Substitutions in a minibinder against the 3-isopropylmalate dehydratase small subunit

Target, the 3-isopropylmalate dehydratase small subunit: MSVIIRGRVWKYGDNINTDIISPGQYMSLPVEKQAVHAMEAIDPDFAKKVQPGDILVAGNNFGSGSSRETAQMVLKHLQIGAIIADSFARIFYRNSINVGLPVVEMVNTSVIQEGDEIEVDLLAGRIINHTQGTEYKGTKLPEHLIEMVTLGGLEPYLAKKLGIS

Starting minibinder, 72 residues: SEFSEDILREIVEFYKRLLPMLDDSDEDGDEEEVLERIREEVREFLKRHGENEKLQEVPDDMLKYLKDMMRV

Structure prediction before any mutation:
């Protein structure tokens, strides 16, 4: 099984918390309405210009803050292909897997630049930077969890395993 | 098919309720005791849903899911 994700990089730094990803002032709105405000405090162009398959690249401690799945659901609504970070908050990492949002840890994401064209092979744990002609190694999820992510998360995974859909 | 979606949602919420149990015991190194408690929870869940044959595979799949999540 091979899962290939390819898109343009949106580059951020350390400590991108869930309030930055999905501002709390819009928490009562439907996800699709929250998504138009994604990242607006630090990048007002993100929600307006992001394309399906685009990849977020950030530093340490991505997804700190709330244990709710709201931030992941907002990014999934925007069709973010994957998130690459030096490290994730543990709850954010697990919630991303559960909603089918691919997450990859990589040592030293500072080598990746805004606008780079990146390809991620989730199964191989391989990251190819087509813009720079470089290759990096990402941390692989267990194959069972990769299957769950590629099916769209826990719910569609269980639907398939139980023959409900 | 609507009742099938209700059962699916209930199972999904059940899996999500079990994740915090992993955090309570991960440092004691007693993974097998936690997994056994989880197996009992799954048996009780299955009893409430009768003899649905498709649910018989849930215990093994759920344990594999939880073990993988403990390691991430």
């Amino acid at each position: 099984m091979s899962v290939i994700i390819r898109g343009r990089v949106w580059k951020y730094g350390d400590n991108i918390n869930t309030d930055i990803i999905s501002p709390g002032q819009y928490m009562s709105l439907p996800v699709e309405k929250q998504a138009v405000h994604a990242m607006e405090a630090i990048d007002p162009d993100f929600a307006k210009k992001v394309q399906p398959g685009d990849i977020l690249v950030a530093g340490n401690n991505f997804g700190s803050g709330s244990s709710r799945e709201t931030a992941q659901m907002v990014l999934k609504h925007l069709q973010i292909g994957a998130i690459i970070a030096d490290s994730f908050a543990r709850i954010f990492y697990r919630n991303s897997i559960n909603v089918g949002l691919p997450v990859v840890e990589m040592v030293n994401t500072s080598v990746i630049q805004e606008g780079d064209e990146i390809e991620v092979d989730l199964l191989a744990g391989r990251i190819i930077n087509h813009t720079q002609g470089t290759e990096y190694k990402g941390t692989k999820l267990p194959e069972h969890l990769i299957e769950m992510v590629t099916l769209g998360g826990l719910e569609p995974y269980l639907a398939k395993k139980l023959g409900i859909s | 098919s609507e009742f099938s979606e209700d059962i699916l949602r209930e199972i999904v919420e059940f899996y999500k309720r079990l994740l915090p149990m992993l955090d309570d015991s991960d440092e004691d190194g007693d993974e097998e005791e936690v997994l056994e408690r989880i197996r009992e929870e799954v048996r009780e869940f299955l009893k409430r849903h009768g003899e649905n044959e498709k649910l018989q595979e849930v215990p093994d799949d759920m344990l594999k899911y939880l073990k993988d999540m403990m390691r991430v």

The site combined a helical stretch of the target carrying Y93, R94, I97 and N98 with its C-terminal region, from P142 to I164. Nonpolar target residues, including L145, M148, L154, L158 and L162, lay alongside charged ones such as E69 and K161. The binder met this surface mainly through helices 1 and 3. All structures and outcomes described here came from computation, not measurement. Each round modified the best design so far, called the template. Below, residues belong to the binder unless assigned to the target.

Round 1 substituted M to Y at position 69 in helix 3, where methionine lay against target R94 and I97 and made a backbone hydrogen bond to that arginine. The modelled interface deteriorated sharply. The binder could not be placed reliably, perhaps because a rigid ring did not fit where a flexible chain had.

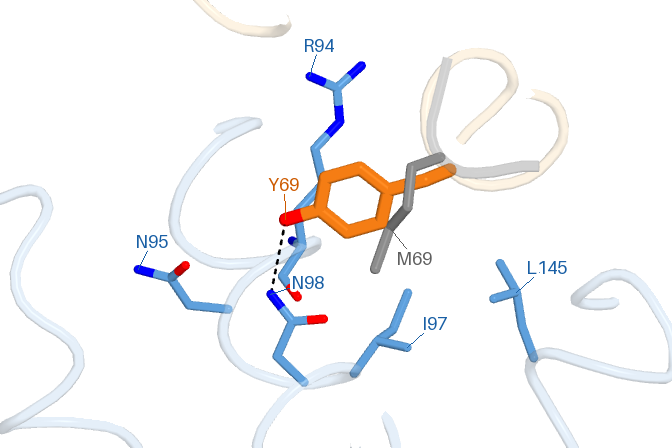
M to Y at position 69, with the old side chain gray, the new one orange and target residues, including R94, I97 and N98, blue. Dashes in these pictures mark polar contacts in a single prediction; the text goes by what most predictions agree on, which may be fewer bonds.

Round 2 changed L to K at position 55, a loop residue without steady target contact. The modelled interaction was essentially unchanged, and the template was kept. Lysine also found no partner, which probably explained its lack of effect.

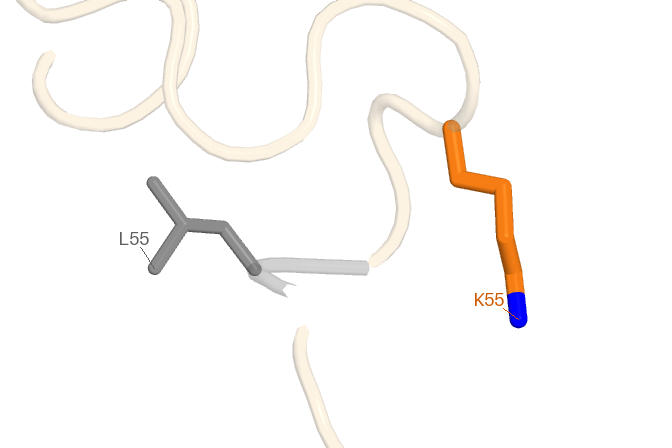
L to K at position 55, with the old binder laid onto the new pose and no target residue near enough to draw.

Round 3 made K to Q at position 64 in helix 3, where lysine rested against target H144. Predicted stability stayed about level, and the substitution was not retained. Glutamine kept the contact, suggesting that it did not require a positive charge.

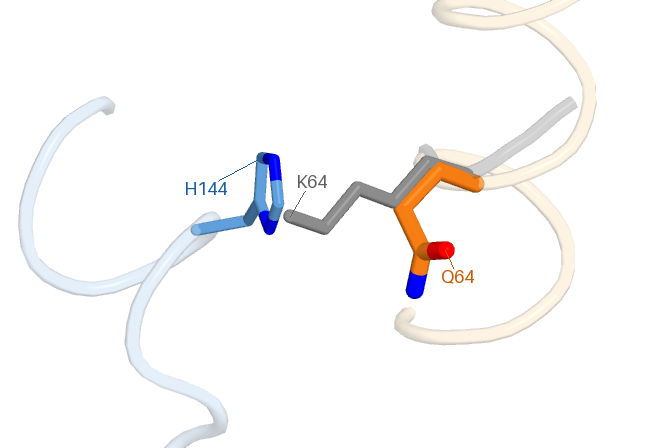
K to Q at position 64, beside target H144.

Round 4 combined F to Y at position 3, D to E at position 26 and V to I at position 58. F3 in helix 1 had no steady contact, loop residue D26 grazed target R90, and V58 in helix 3 met target L162. The modelled interface improved, and this design became the template. Y3 reached target I164, which L8 released, E26 formed salt bridges with target R90 and R94, and I58 stayed against target L162. E57 also paired with target K161, and D61 met target Y157. Glutamate's longer reach may have helped, but no substitution was tested alone.

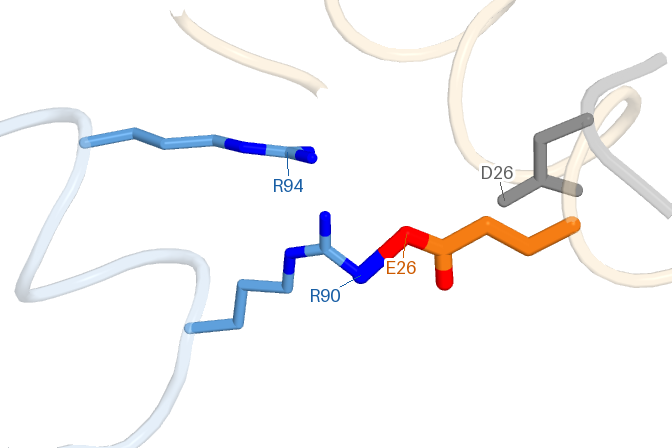
D to E at position 26, with target R90 and R94.

Round 5 introduced L to I at position 8 in helix 1, where leucine contacted target E155, L158 and A159. This was predicted to destabilize the complex severely. No dependable binding arrangement emerged. Isoleucine branches closer to the backbone, so shape probably mattered here as well as hydrophobicity.

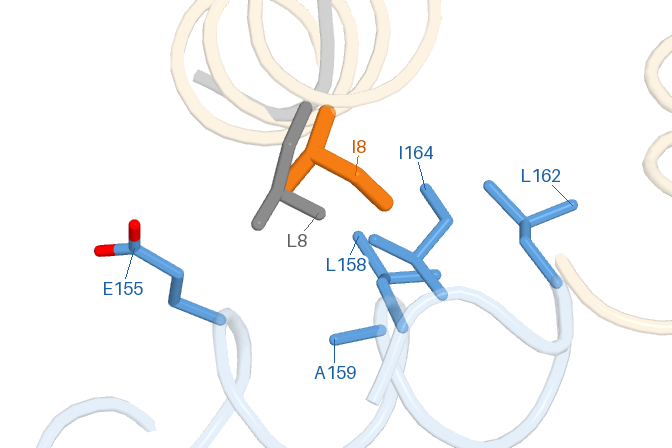
L to I at position 8, near target E155, L158 and A159.

Round 6 changed D to W at position 68 in helix 3. Aspartate sat against target P142 and L145 and hydrogen-bonded to target H144. The modelled interaction became much weaker. The binder's placement was uncertain, and the indole was plausibly too large for the space.

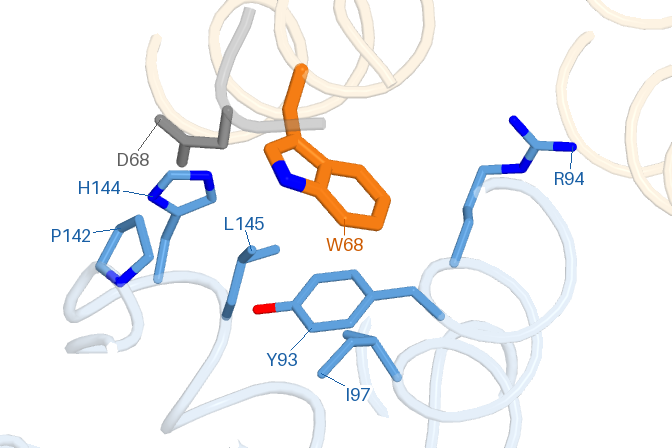
D to W at position 68, near target P142, H144 and L145.

Round 7 substituted Y to I at position 65 in helix 3, where tyrosine hydrogen-bonded to target N98 and touched target M148 and L154. The modelled interface deteriorated. Isoleucine contacted target M148 and Y157, while Y15, K16 and E57 lost contact with target L158, L154 and K161, respectively. A shorter side chain with no hydroxyl apparently could not serve both the polar and nonpolar partners.

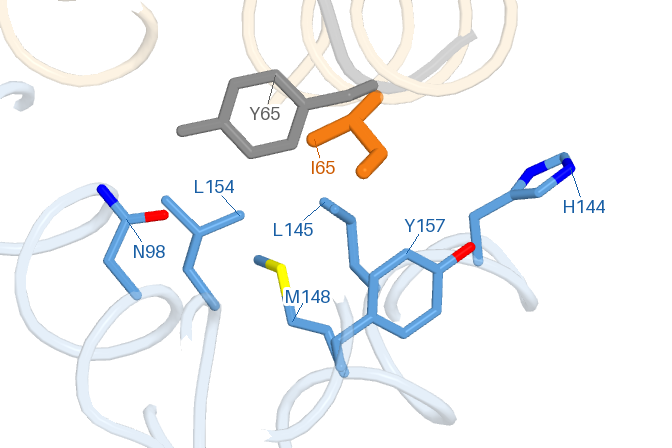
Y to I at position 65, with target N98, M148, L154 and Y157.

Round 8 made M to H at position 69, where the template's methionine touched target R94, I97 and L145. A large destabilization was predicted. Histidine kept those neighbours and hydrogen-bonded to target N98, but the backbone bond to target R94 disappeared. The new bond seemingly did not compensate for putting a polar ring among nonpolar side chains.

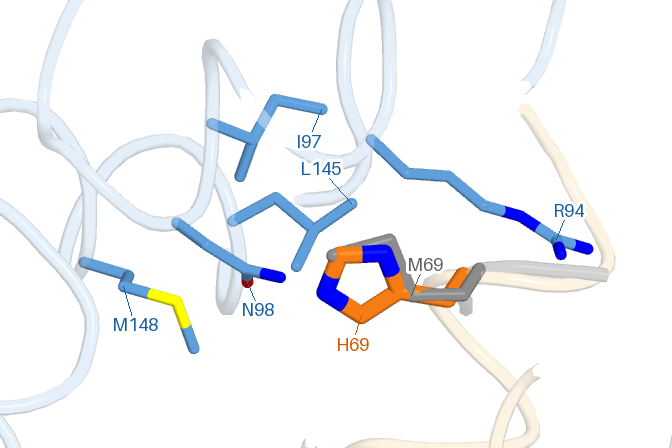
M to H at position 69, with target R94, I97, N98 and L145.

Round 9 combined S to F at position 4, E to Q at position 57 and D to L at position 68. S4 brushed target I164, E57 paired with target K161, and D68 contacted target P142, H144 and L145. The modelled interaction weakened greatly, leaving no trustworthy structure. Added bulk or the loss of negative charges could have been responsible.

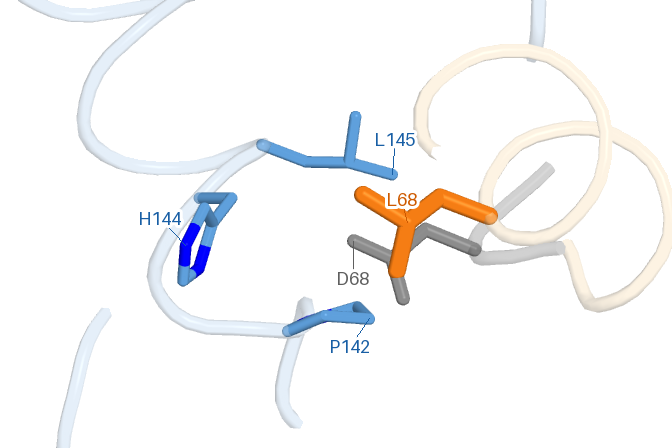
D to L at position 68, beside target P142, H144 and L145.

Round 10 changed M to F at position 62, a helix 3 residue with no steady target contact. The modelled interaction became much stronger, and the variant became the template. Phenylalanine made no steady contact either, but I11, D23 and L55 newly settled against target L158, I91 and L162, respectively. The effect was probably indirect, with the ring adjusting how the binder's helices fitted together and presented their surface.

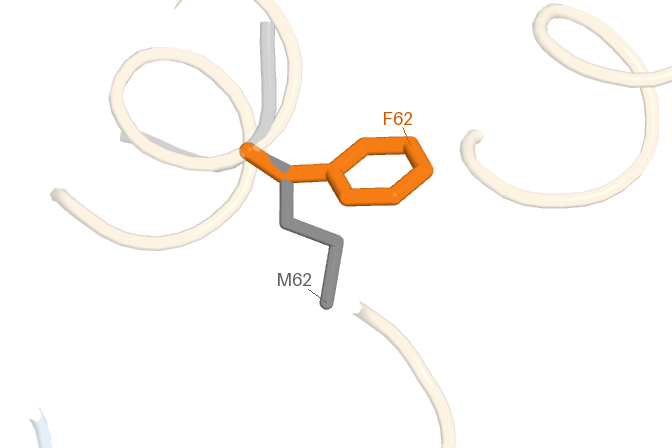
M to F at position 62, with no target residue near enough to draw.

Round 11 introduced E to R at position 5, D to I at position 23 and V to A at position 34. D23 in helix 1 touched target I91 and formed a salt bridge with target R94, whereas E5 (helix 1) and V34 (helix 2) had no steady partners. The modelled interface deteriorated markedly. I23 only skimmed target R94, R5 hardly reached the target's C terminus, and S4, I11 and L55 lost their contacts. The missing salt bridge was a likely cause, although it was not isolated.

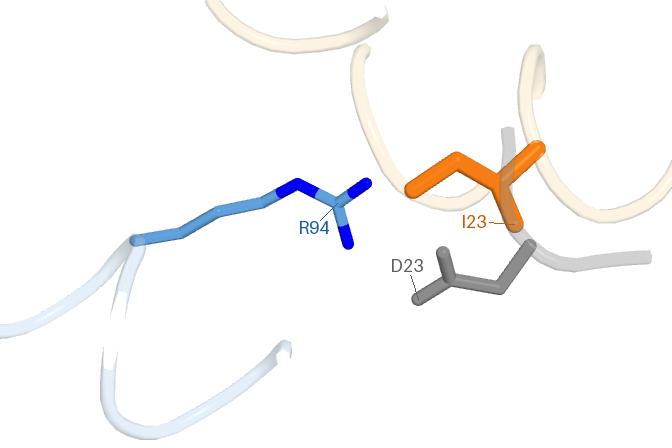
D to I at position 23, near target R94, with the old binder laid onto the new pose.

Round 12 substituted Y to Q at position 15 in helix 1, where tyrosine lay against target L154 and L158. This was predicted to destabilize the complex greatly. No reliable placement was found, and the smaller, polar glutamine presumably could not cover the leucines as the ring had.

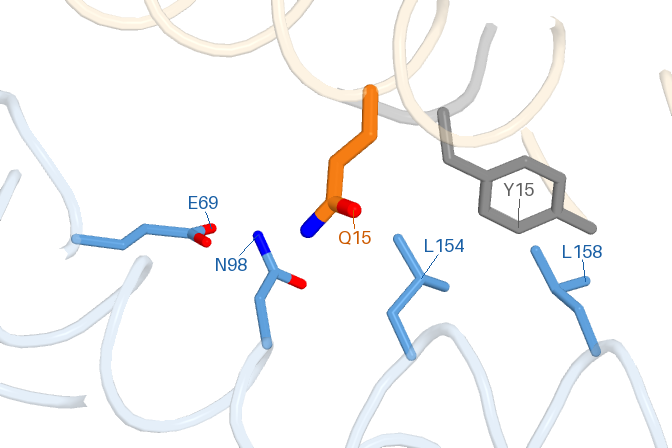
Y to Q at position 15, laid onto the earlier design's pose, with target E69, N98, L154 and L158.

Round 13 combined I to L at position 11, K to Y at position 16 and M to Y at position 69. In helix 1, I11 touched target L158, and K16 formed a salt bridge with target E69 while touching target L154. M69 contacted target R94, I97 and L145. The modelled interaction was far weaker, and contacts could not be assigned. Y69 might have sufficed, given round 1, so the other substitutions could not be judged.

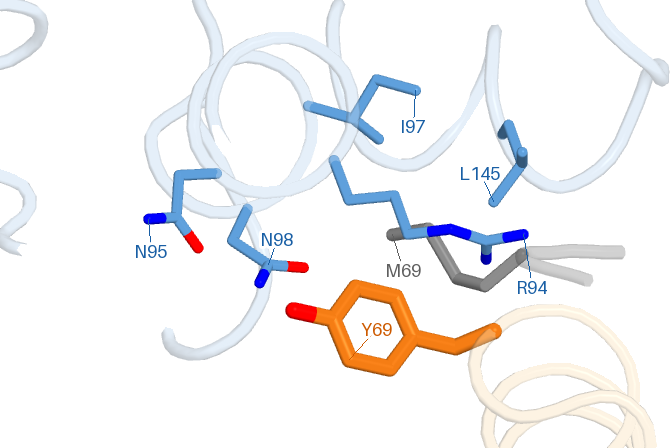
M to Y at position 69, with target R94, I97, N98 and L145.

Round 14 made S to T at position 4, V to I at position 12 and Y to I at position 65. S4 touched target I164, V12 met target E155 and L158, and Y65 spanned target N98, M148 and L154. The modelled interface deteriorated substantially. T4 kept its contact, I12 exchanged target L158 for L154, and I65 met target M148 and Y157. Y15 left target L158 and hydrogen-bonded to target N98, apparently an inadequate replacement for Y65, though the helix 1 substitutions may also have contributed.

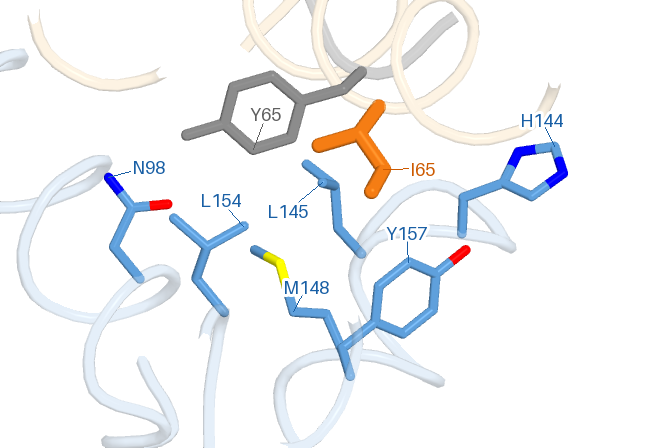
Y to I at position 65, near target N98, M148, L154 and Y157.

Round 15 altered helix 1 with K to Y at position 16, L to Q at position 19 and D to T at position 23. K16 and D23 formed salt bridges with target E69 and R94, respectively, and L19 lightly touched target R94 and N98. Severe destabilization was predicted, with no well-defined complex. Removing both charge pairs was a plausible explanation.

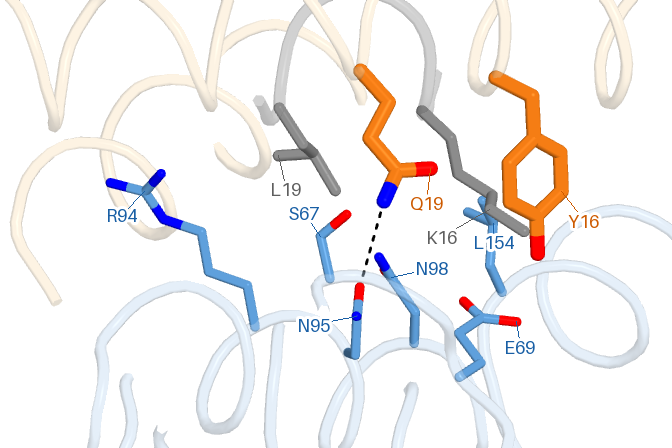
K to Y at position 16 and L to Q at position 19, with target E69, R94, N98 and L154.

Round 16 changed K to S at position 64, where lysine leaned on target H144. The modelled interaction weakened sharply. Serine scarcely reached the histidine, and I11, L55 and E57 lost their contacts, although E26 paired with target R90. Since glutamine had been tolerated on an earlier template, length probably mattered more than charge.

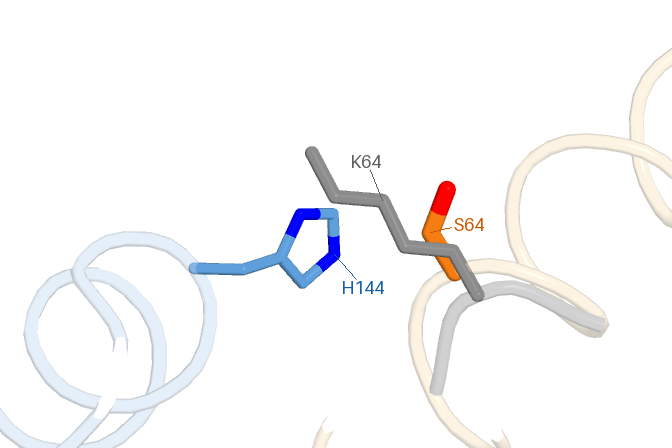
K to S at position 64, beside target H144.

Round 17 applied Y to I at position 65 alone to the current template, whose tyrosine contacted target N98, M148 and L154. The modelled interface deteriorated greatly. Isoleucine again met target M148 and Y157. F62 reached target L158 and D68 bonded to the backbone of target H144, but I11 and Y15 left target L158 and K16 left target L154. The tyrosine thus seemed to help seat helix 1 as well.

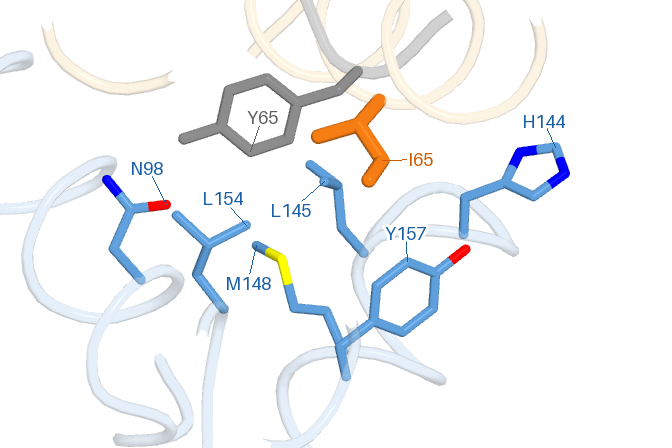
Y to I at position 65, among target N98, H144, M148, L154 and Y157.

Round 18 applied D to W at position 68 to this template, in which aspartate adjoined target P142 and L145. The substitution was predicted to destabilize the complex strongly. As in round 6, the binder had no reliable position, consistent with limited room.

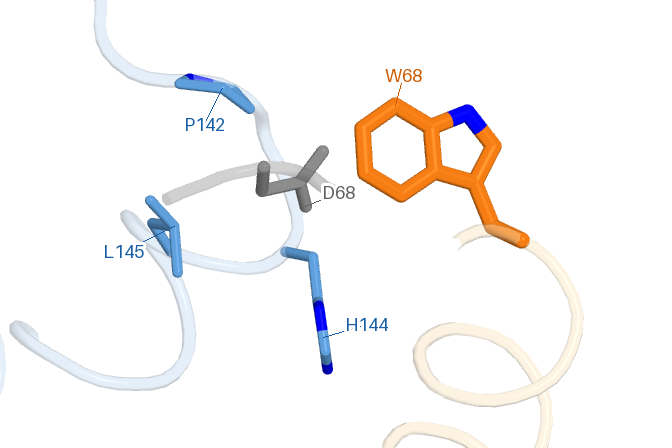
D to W at position 68, laid onto the earlier design's pose, with target P142, H144 and L145.

Round 19 combined K to L at position 16, L to K at position 19 and K to Q at position 64. K16 engaged target E69 and L154, L19 grazed target R94 and N98, and K64 met target H144. The modelled interaction became much weaker, and its geometry was unresolved. Q64 alone had earlier been neutral, so the likelier causes were the lost salt bridge or a new positive charge near target R94.

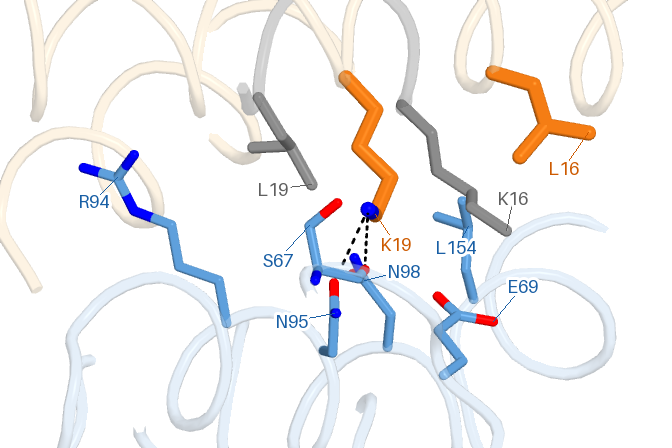
K to L at position 16 and L to K at position 19, with target E69, R94, N98 and L154.

The best design was the template from round 10, with a modelled interaction far stronger than at the start and a confidently predicted interface. It carried F to Y at position 3, D to E at position 26, V to I at position 58 and M to F at position 62.

Final sequence: SEYSEDILREIVEFYKRLLPMLDDSEEDGDEEEVLERIREEVREFLKRHGENEKLQEIPDDFLKYLKDMMRV

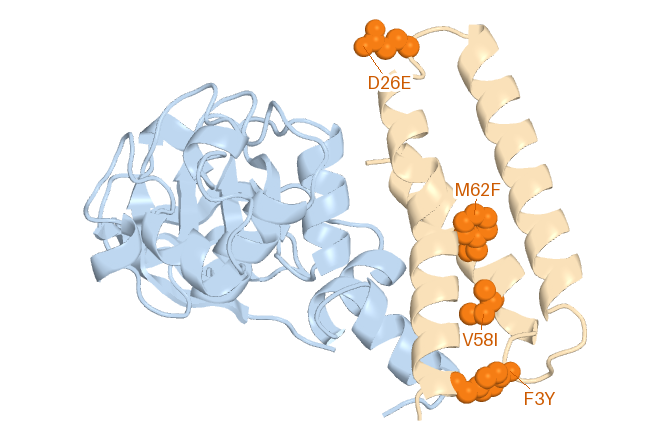
The final complex, with the target pale blue, the binder pale orange and side chains that differ from the start as orange spheres.

Overall, the predictions favored a largely nonpolar face on helix 1, with L8, I11, V12 and aromatic Y15 covering the region around target L154 and L158. On helix 3, they favored tyrosine at 65 to reach target N98, flexible methionine at 69 beside target I97 and L145, compact aspartate at 68 and a long side chain at 64. Phenylalanine at 62 gave the largest predicted gain without steadily touching the target, while L55 and I58 covered target L162.

The favored design also matched the target's charges, pairing K16 with target E69, D23 with target R94, and E57 and D61 with target K161, although none of these pairs was tested alone. Y3 and E26 were carried forward but were not among the final steady contacts. The changes the predictions argued against were isoleucine at 8 or 65, glutamine at 15, serine at 64, tryptophan at 68, tyrosine or histidine at 69, and combinations that removed salt bridges.